Side-chain changes in a minibinder against a Christensenella transcriptional regulator

A largely helical protein surface that mixes charged and nonpolar side chains poses a double problem: a binder has to cover the nonpolar groups while giving the polar groups partners to replace the water they lose. The site studied here was such a surface, on a transcriptional regulator from Christensenella. All structures were computed, and every outcome reflects a prediction about the interface, not a measurement of affinity.

The target sequence, possibly a single domain of the protein, was: MQTKYKIDRDTRTLILKYIRKYDEYRKWYECERDRILYPSPKQADGMPGSGKLSDPTLSSAERLEFLEKEHKSRVIRAIDQARHMIGTDIDQTLEQEETLRRCIWLSCLNAREYPFEAFDGLIFVSRRQFYRYKNQFMNDIKYLLGL

The starting design, a helical minibinder of 84 residues, was: QSERLLALAREELAYIERQTAEYEAAHADGEISDEDFAELLGLMARLGEAAEAGDPGIRELVRQVFRLFRRIFYERDEDEDDED

Each round mutated the baseline, meaning the best binder design up to that point.

Round 1 made E80D in helix 3. The starting design could not be placed reliably on the target, so E80 had no assignable partners. Predicted binding was about the same, and the mutation was not kept. Shortening the acidic side chain left the placement uncertain.

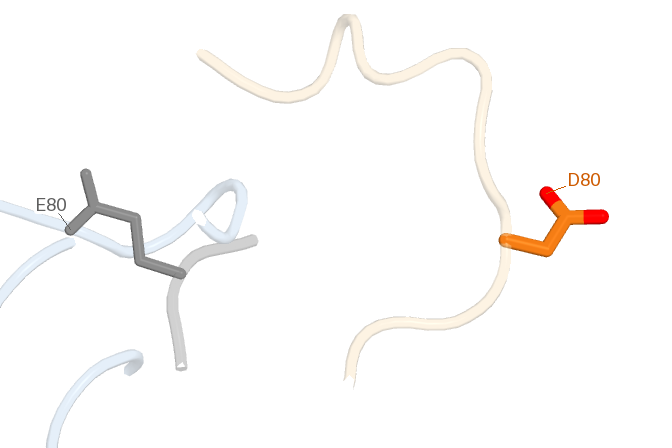
E80D is shown with the old binder overlaid on the new pose and no target residue near enough to draw; close-ups show the old side chain in gray, the new one in orange and target residues in blue. Throughout, dashed lines are the polar contacts of just the one model drawn; a bond that most other predictions lack is treated as absent in the text.

Round 2 combined E12K and E22V, replacing two helix 1 glutamates whose partners were likewise unknown. The variant was predicted to bind more weakly and was dropped. It also lacked a dependable pose, and the effects of the two mutations could not be separated.

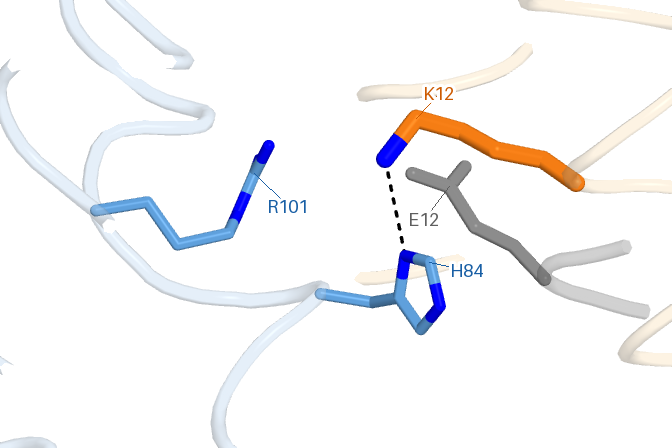
E12K is shown with target H84 and R101.

Round 3 paired R70G with D81M, removing two helix 3 charges with no established contacts. Weaker binding was predicted, and the baseline stood. Glycine tends to destabilize helices, but without a reliable complex the cause remained open.

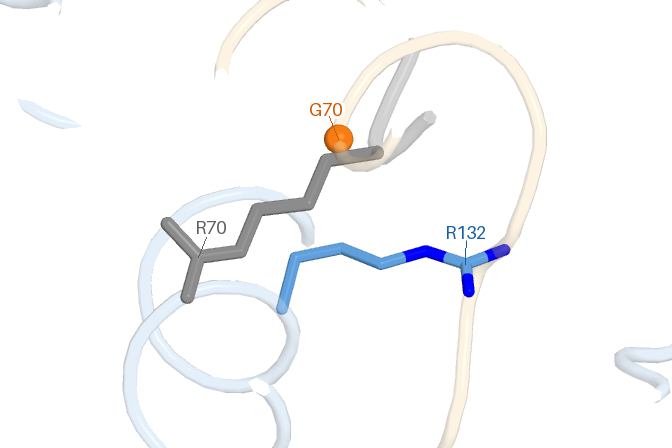
R70G is shown with target R132, the old binder overlaid on the new pose.

Round 4 tested E12F, putting an aromatic ring in place of a glutamate whose partners were still undefined. This design was predicted to bind more weakly and was set aside. No trustworthy contacts emerged to explain why.

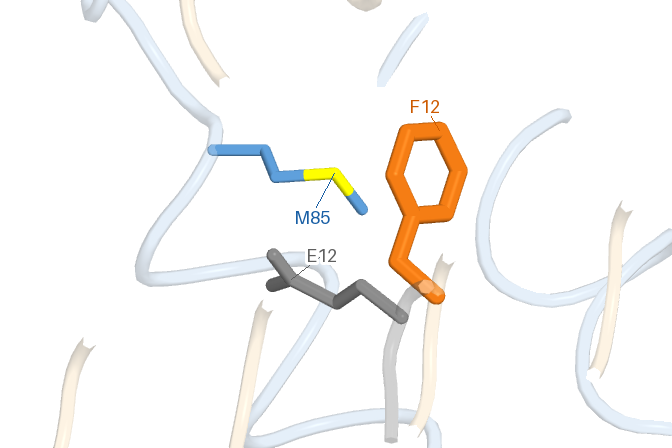
E12F is shown with target M85, the old binder overlaid on the new pose.

Round 5 made Y15A, trimming a helix 1 tyrosine of unknown contacts to a methyl group. The variant was predicted to bind far more tightly and became the baseline. The binder now took a well-defined position, with A15 against target D80. The tyrosine had probably been too bulky to let helix 1 lie close to the target helix.

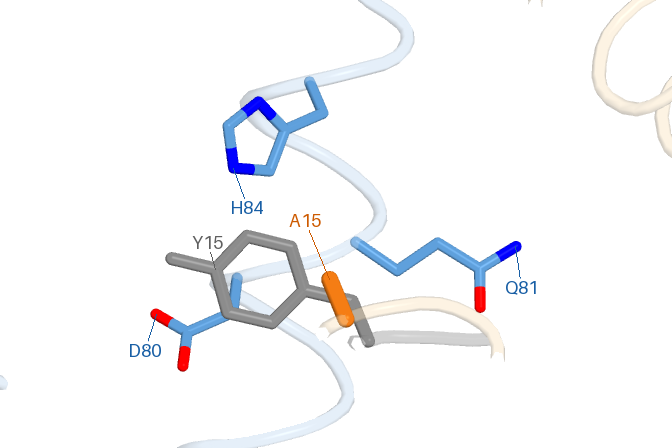
Y15A is shown with target D80, Q81 and H84.

Round 6 introduced R70W in helix 3. The arginine had formed a salt bridge with target D140, hydrogen-bonded to the backbone of target M85, and rested against target M85 and Q136. Predicted binding was far weaker, so R70 stayed. The variant had no reliable placement, plausibly because a rigid, neutral ring could not reproduce arginine's combination of reach, charge and hydrogen bonding.

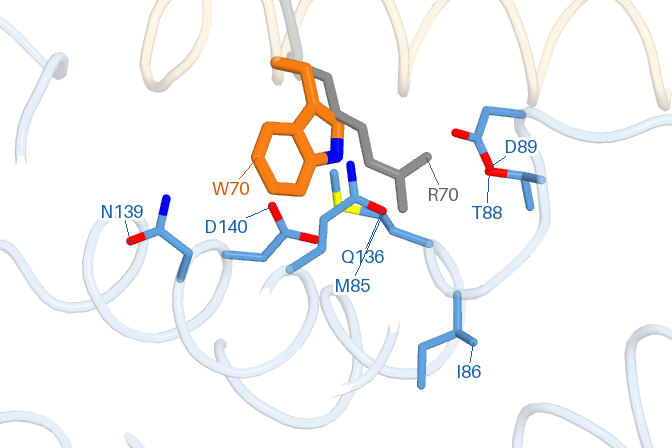
R70W is overlaid on the earlier pose, with target residues including M85, Q136 and D140.

Round 7 combined Q19N in helix 1 with F73W in helix 3. Q19 had lain against target R77 and hydrogen-bonded to its backbone, while F73 had touched target Y143. The pair was predicted to bind more tightly, and both mutations were carried forward. N19 kept the glutamine's contacts and added a hydrogen bond to target Q81, and W73 remained against target Y143. The shorter amide may have been better positioned, or the larger ring may have covered more surface, but neither was tested alone.

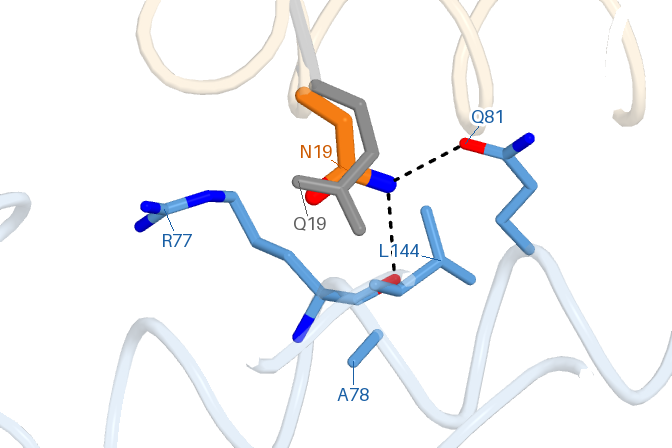
Q19N is shown with target R77, A78, Q81 and L144.

Round 8 made R63H in helix 3, where the arginine had contacted target T88 and hydrogen-bonded to its backbone. The design was predicted to bind far more weakly and was discarded. Its pose became uncertain. Histidine is shorter and mostly neutral, and may have been unable to reach the same backbone group.

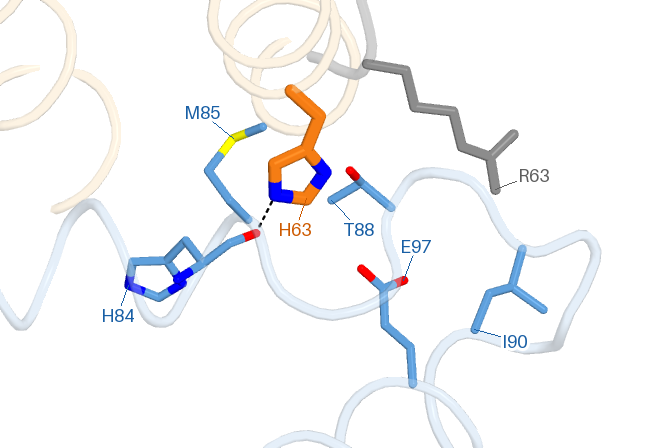
R63H is shown with target H84, M85, T88, I90 and E97.

Round 9 tested R4Y near the start of helix 1. R4 had leaned on target L94 and formed a salt bridge with target E98. Much weaker binding was predicted, and the arginine was retained. No dependable complex remained. Tyrosine could in principle cover a leucine, so the missing positive charge was a likely cause.

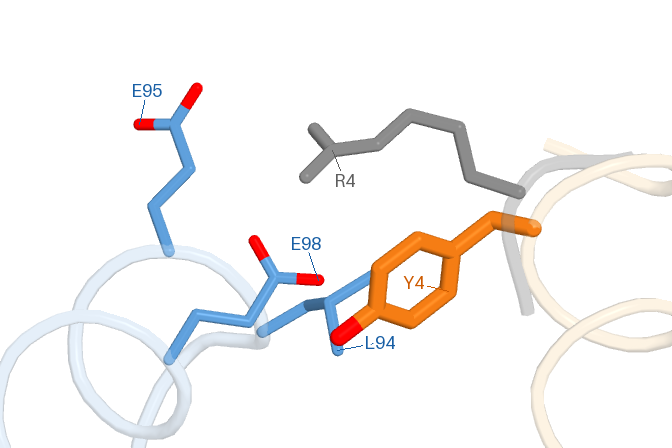
R4Y is overlaid on the earlier pose, with target L94, E95 and E98.

Round 10 introduced R18A in helix 1. The arginine had made salt bridges with target E68 and D80 and sat near the positive target R26. It had also touched target R77, to which its backbone was hydrogen-bonded. The variant was predicted to bind more tightly and became the baseline. A18 preserved both interactions with target R77. Relief of charge repulsion, perhaps helped by alanine's preference for helices, apparently outweighed the lost salt bridges.

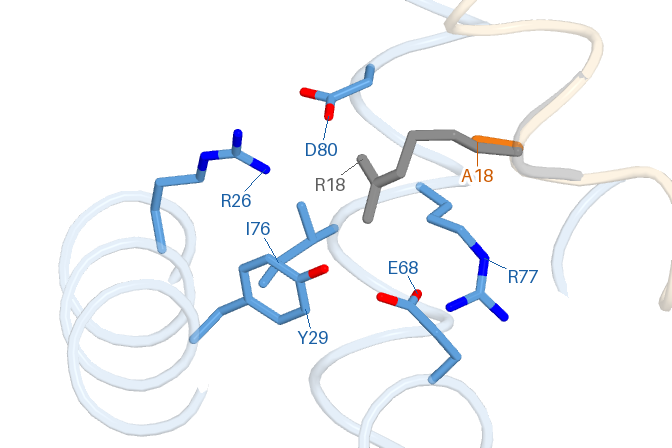
R18A is shown with target residues including R26, E68, R77 and D80.

Round 11 paired E12K with R76Q. E12 had rested on target H84, forming a salt bridge with target R101 while lying near the like-charged target E97. R76, in helix 3, had only grazed target Y143. Predicted binding was essentially unchanged, and neither mutation was kept. K12 paired with target E97, stayed against target H84 and hydrogen-bonded to its backbone, whereas Q76 made no lasting contact. Elsewhere, binder R59 gained a hydrogen bond to the backbone of target Q92 and no longer sat near target R101, but binder L8 lost contact with target L94. These gains and losses may have cancelled.

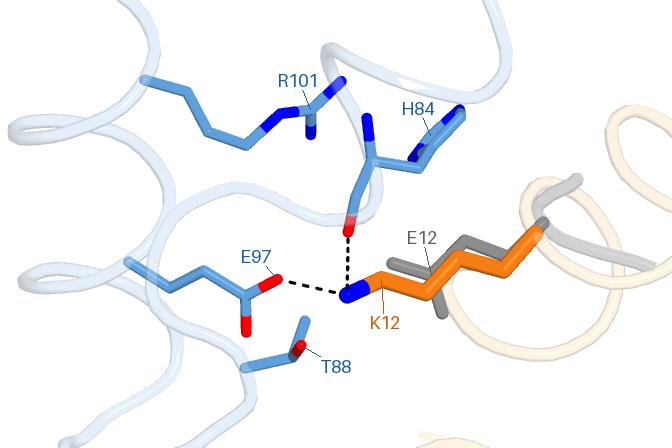
E12K is shown with target H84, T88, E97 and R101.

Round 12 combined A38E with R63H. A38, in helix 2, had no persistent partner, while R63 had lain against target T88 and bonded to its backbone. The combination was predicted to bind more weakly, leaving the baseline in place. E38 found no steady partner either. H63 touched target T88 without the hydrogen bond, and binder R4 and L8 both lost contact with target L94, suggesting that the disturbance had spread to helix 1.

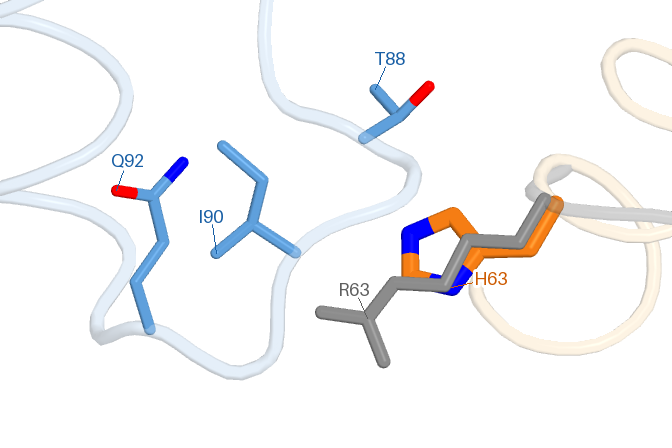
R63H is shown with target T88, I90 and Q92.

Round 13 made E12K alone, reversing the charge that sat on target H84 near target E97 and R101. The variant was predicted to bind far more weakly and was rejected. It could not be positioned with confidence. Losing the salt bridge to target R101 may have contributed, but the contacts did not explain why the same lysine had been tolerated alongside R76Q.

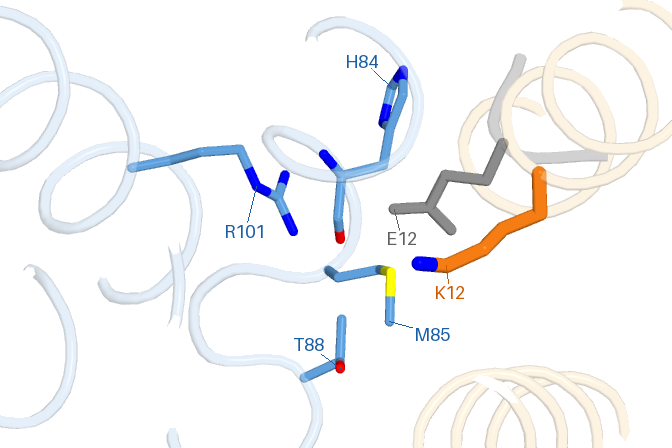
E12K is overlaid on the earlier pose, with target H84, M85, T88 and R101.

Round 14 applied R63H alone to the baseline that now carried A18, again replacing the arginine bonded to the backbone of target T88. Far weaker binding was predicted, and R63 was kept. The pose was again unresolved. Every design with H63 had fallen behind its baseline, consistent with a need for that hydrogen bond, although the smaller loss alongside A38E went unexplained.

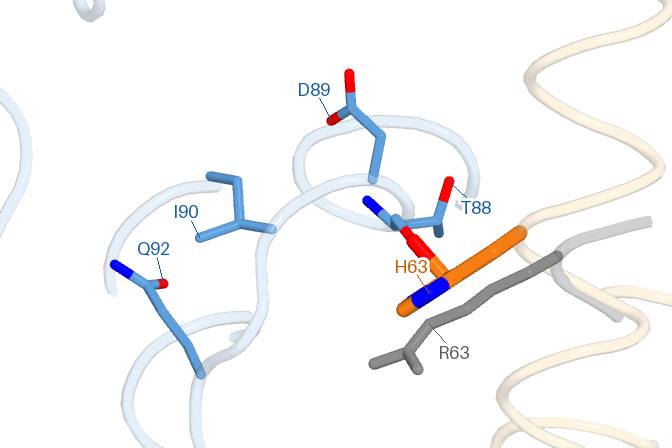
R63H is shown with target T88, D89, I90 and Q92.

Round 15 introduced Y74K and D79A in helix 3. Y74 had contacted target Y5, N139 and Y143 and hydrogen-bonded to target D140, while D79 had no stable partner. The design was predicted to bind about as tightly as the baseline, which was retained. Neither new residue engaged the target consistently. The tyrosine's contacts therefore seemed dispensable, unless D79A had offset their loss.

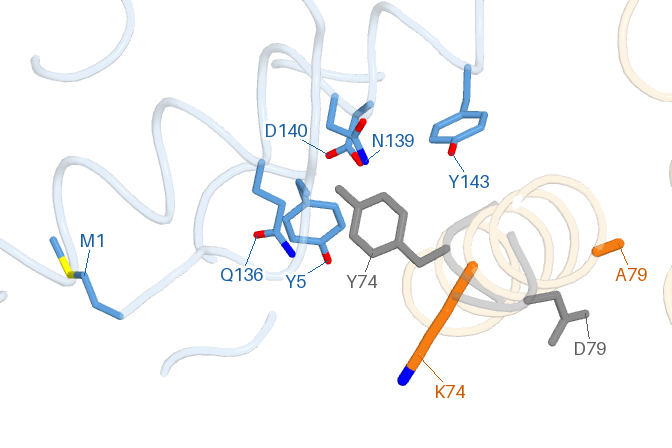
Y74K and D79A are shown with target residues including Y5, N139, D140 and Y143.

Round 16 tested L8D in helix 1, where the leucine had nestled against target L94. This variant was predicted to bind far more weakly and was not pursued. It had no reliable pose. Aspartate probably suited the spot poorly because it removed a nonpolar contact and brought negative charge near target E98.

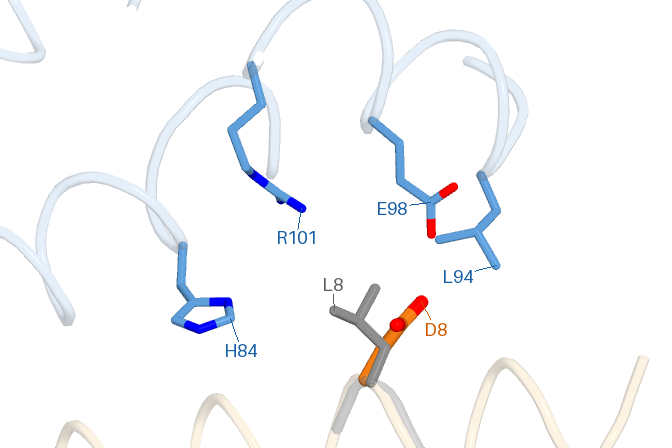
L8D is overlaid on the earlier pose, with target H84, L94, E98 and R101.

Round 17 made F69M in helix 3, replacing a ring that had only brushed target Q81 and M85. Predicted binding weakened, so F69 stayed. M69 kept just the light contact with target Q81. Binder R63 gained a hydrogen bond to the backbone of target I90, while binder E22 lost its salt bridge with target R77. These distant changes suggested that the phenylalanine helped set how the helices sat on the target.

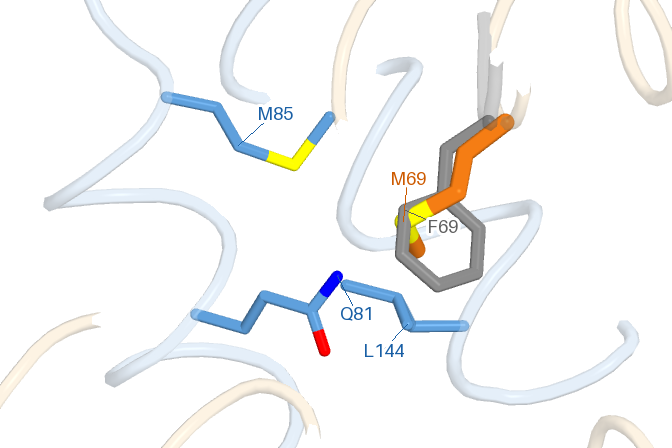
F69M is shown with target Q81, M85 and L144.

The best design overall was the baseline established in round 10, carrying Y15A, R18A, Q19N and F73W. It had a confidently modelled interface and was predicted to bind far more tightly than the starting design.

Its sequence was: QSERLLALAREELAAIEANTAEYEAAHADGEISDEDFAELLGLMARLGEAAEAGDPGIRELVRQVFRLFRRIWYERDEDEDDED

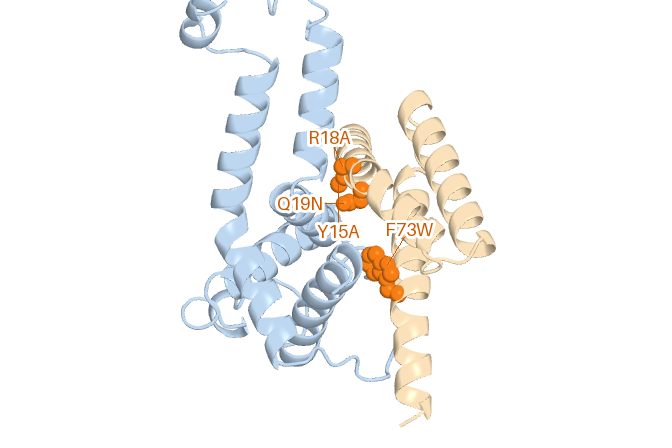
The whole final complex is shown with the target in pale blue, the binder in pale orange and the side chains that differ from the start as orange spheres.

The predictions favored an interface carried by binder helices 1 and 3. In the middle of helix 1, facing target R77 to Q81, they favored alanine over tyrosine at position 15 and over arginine at position 18. Earlier in that helix they favored a long positive side chain at 4 for target E98 and a nonpolar one at 8 for target L94. Glutamate at 12, paired with target R101, was never bettered, although lysine was tolerated in one combination. Binder E22 paired with target R74 and R77 but was not tested alone.

On helix 3, the predictions favored arginines at 63 and 70, which reached the target backbone at T88 and M85, with binder R70 also pairing with target D140. Phenylalanine was preferred to methionine at 69, and the untested binder F66 covered target H84, M85 and T88. A short amide at 19 and a large aromatic at 73 were favored as a pair: in the final model N19 bonded to target R77 and Q81, and W73 lay across target M85, D140, Y143 and L144. Binder position 74 appeared more forgiving despite its contacts. The predictions argued against bulk at 15, an acid at 8, and exchanging the arginines at 4, 63 or 70 for ring-bearing side chains.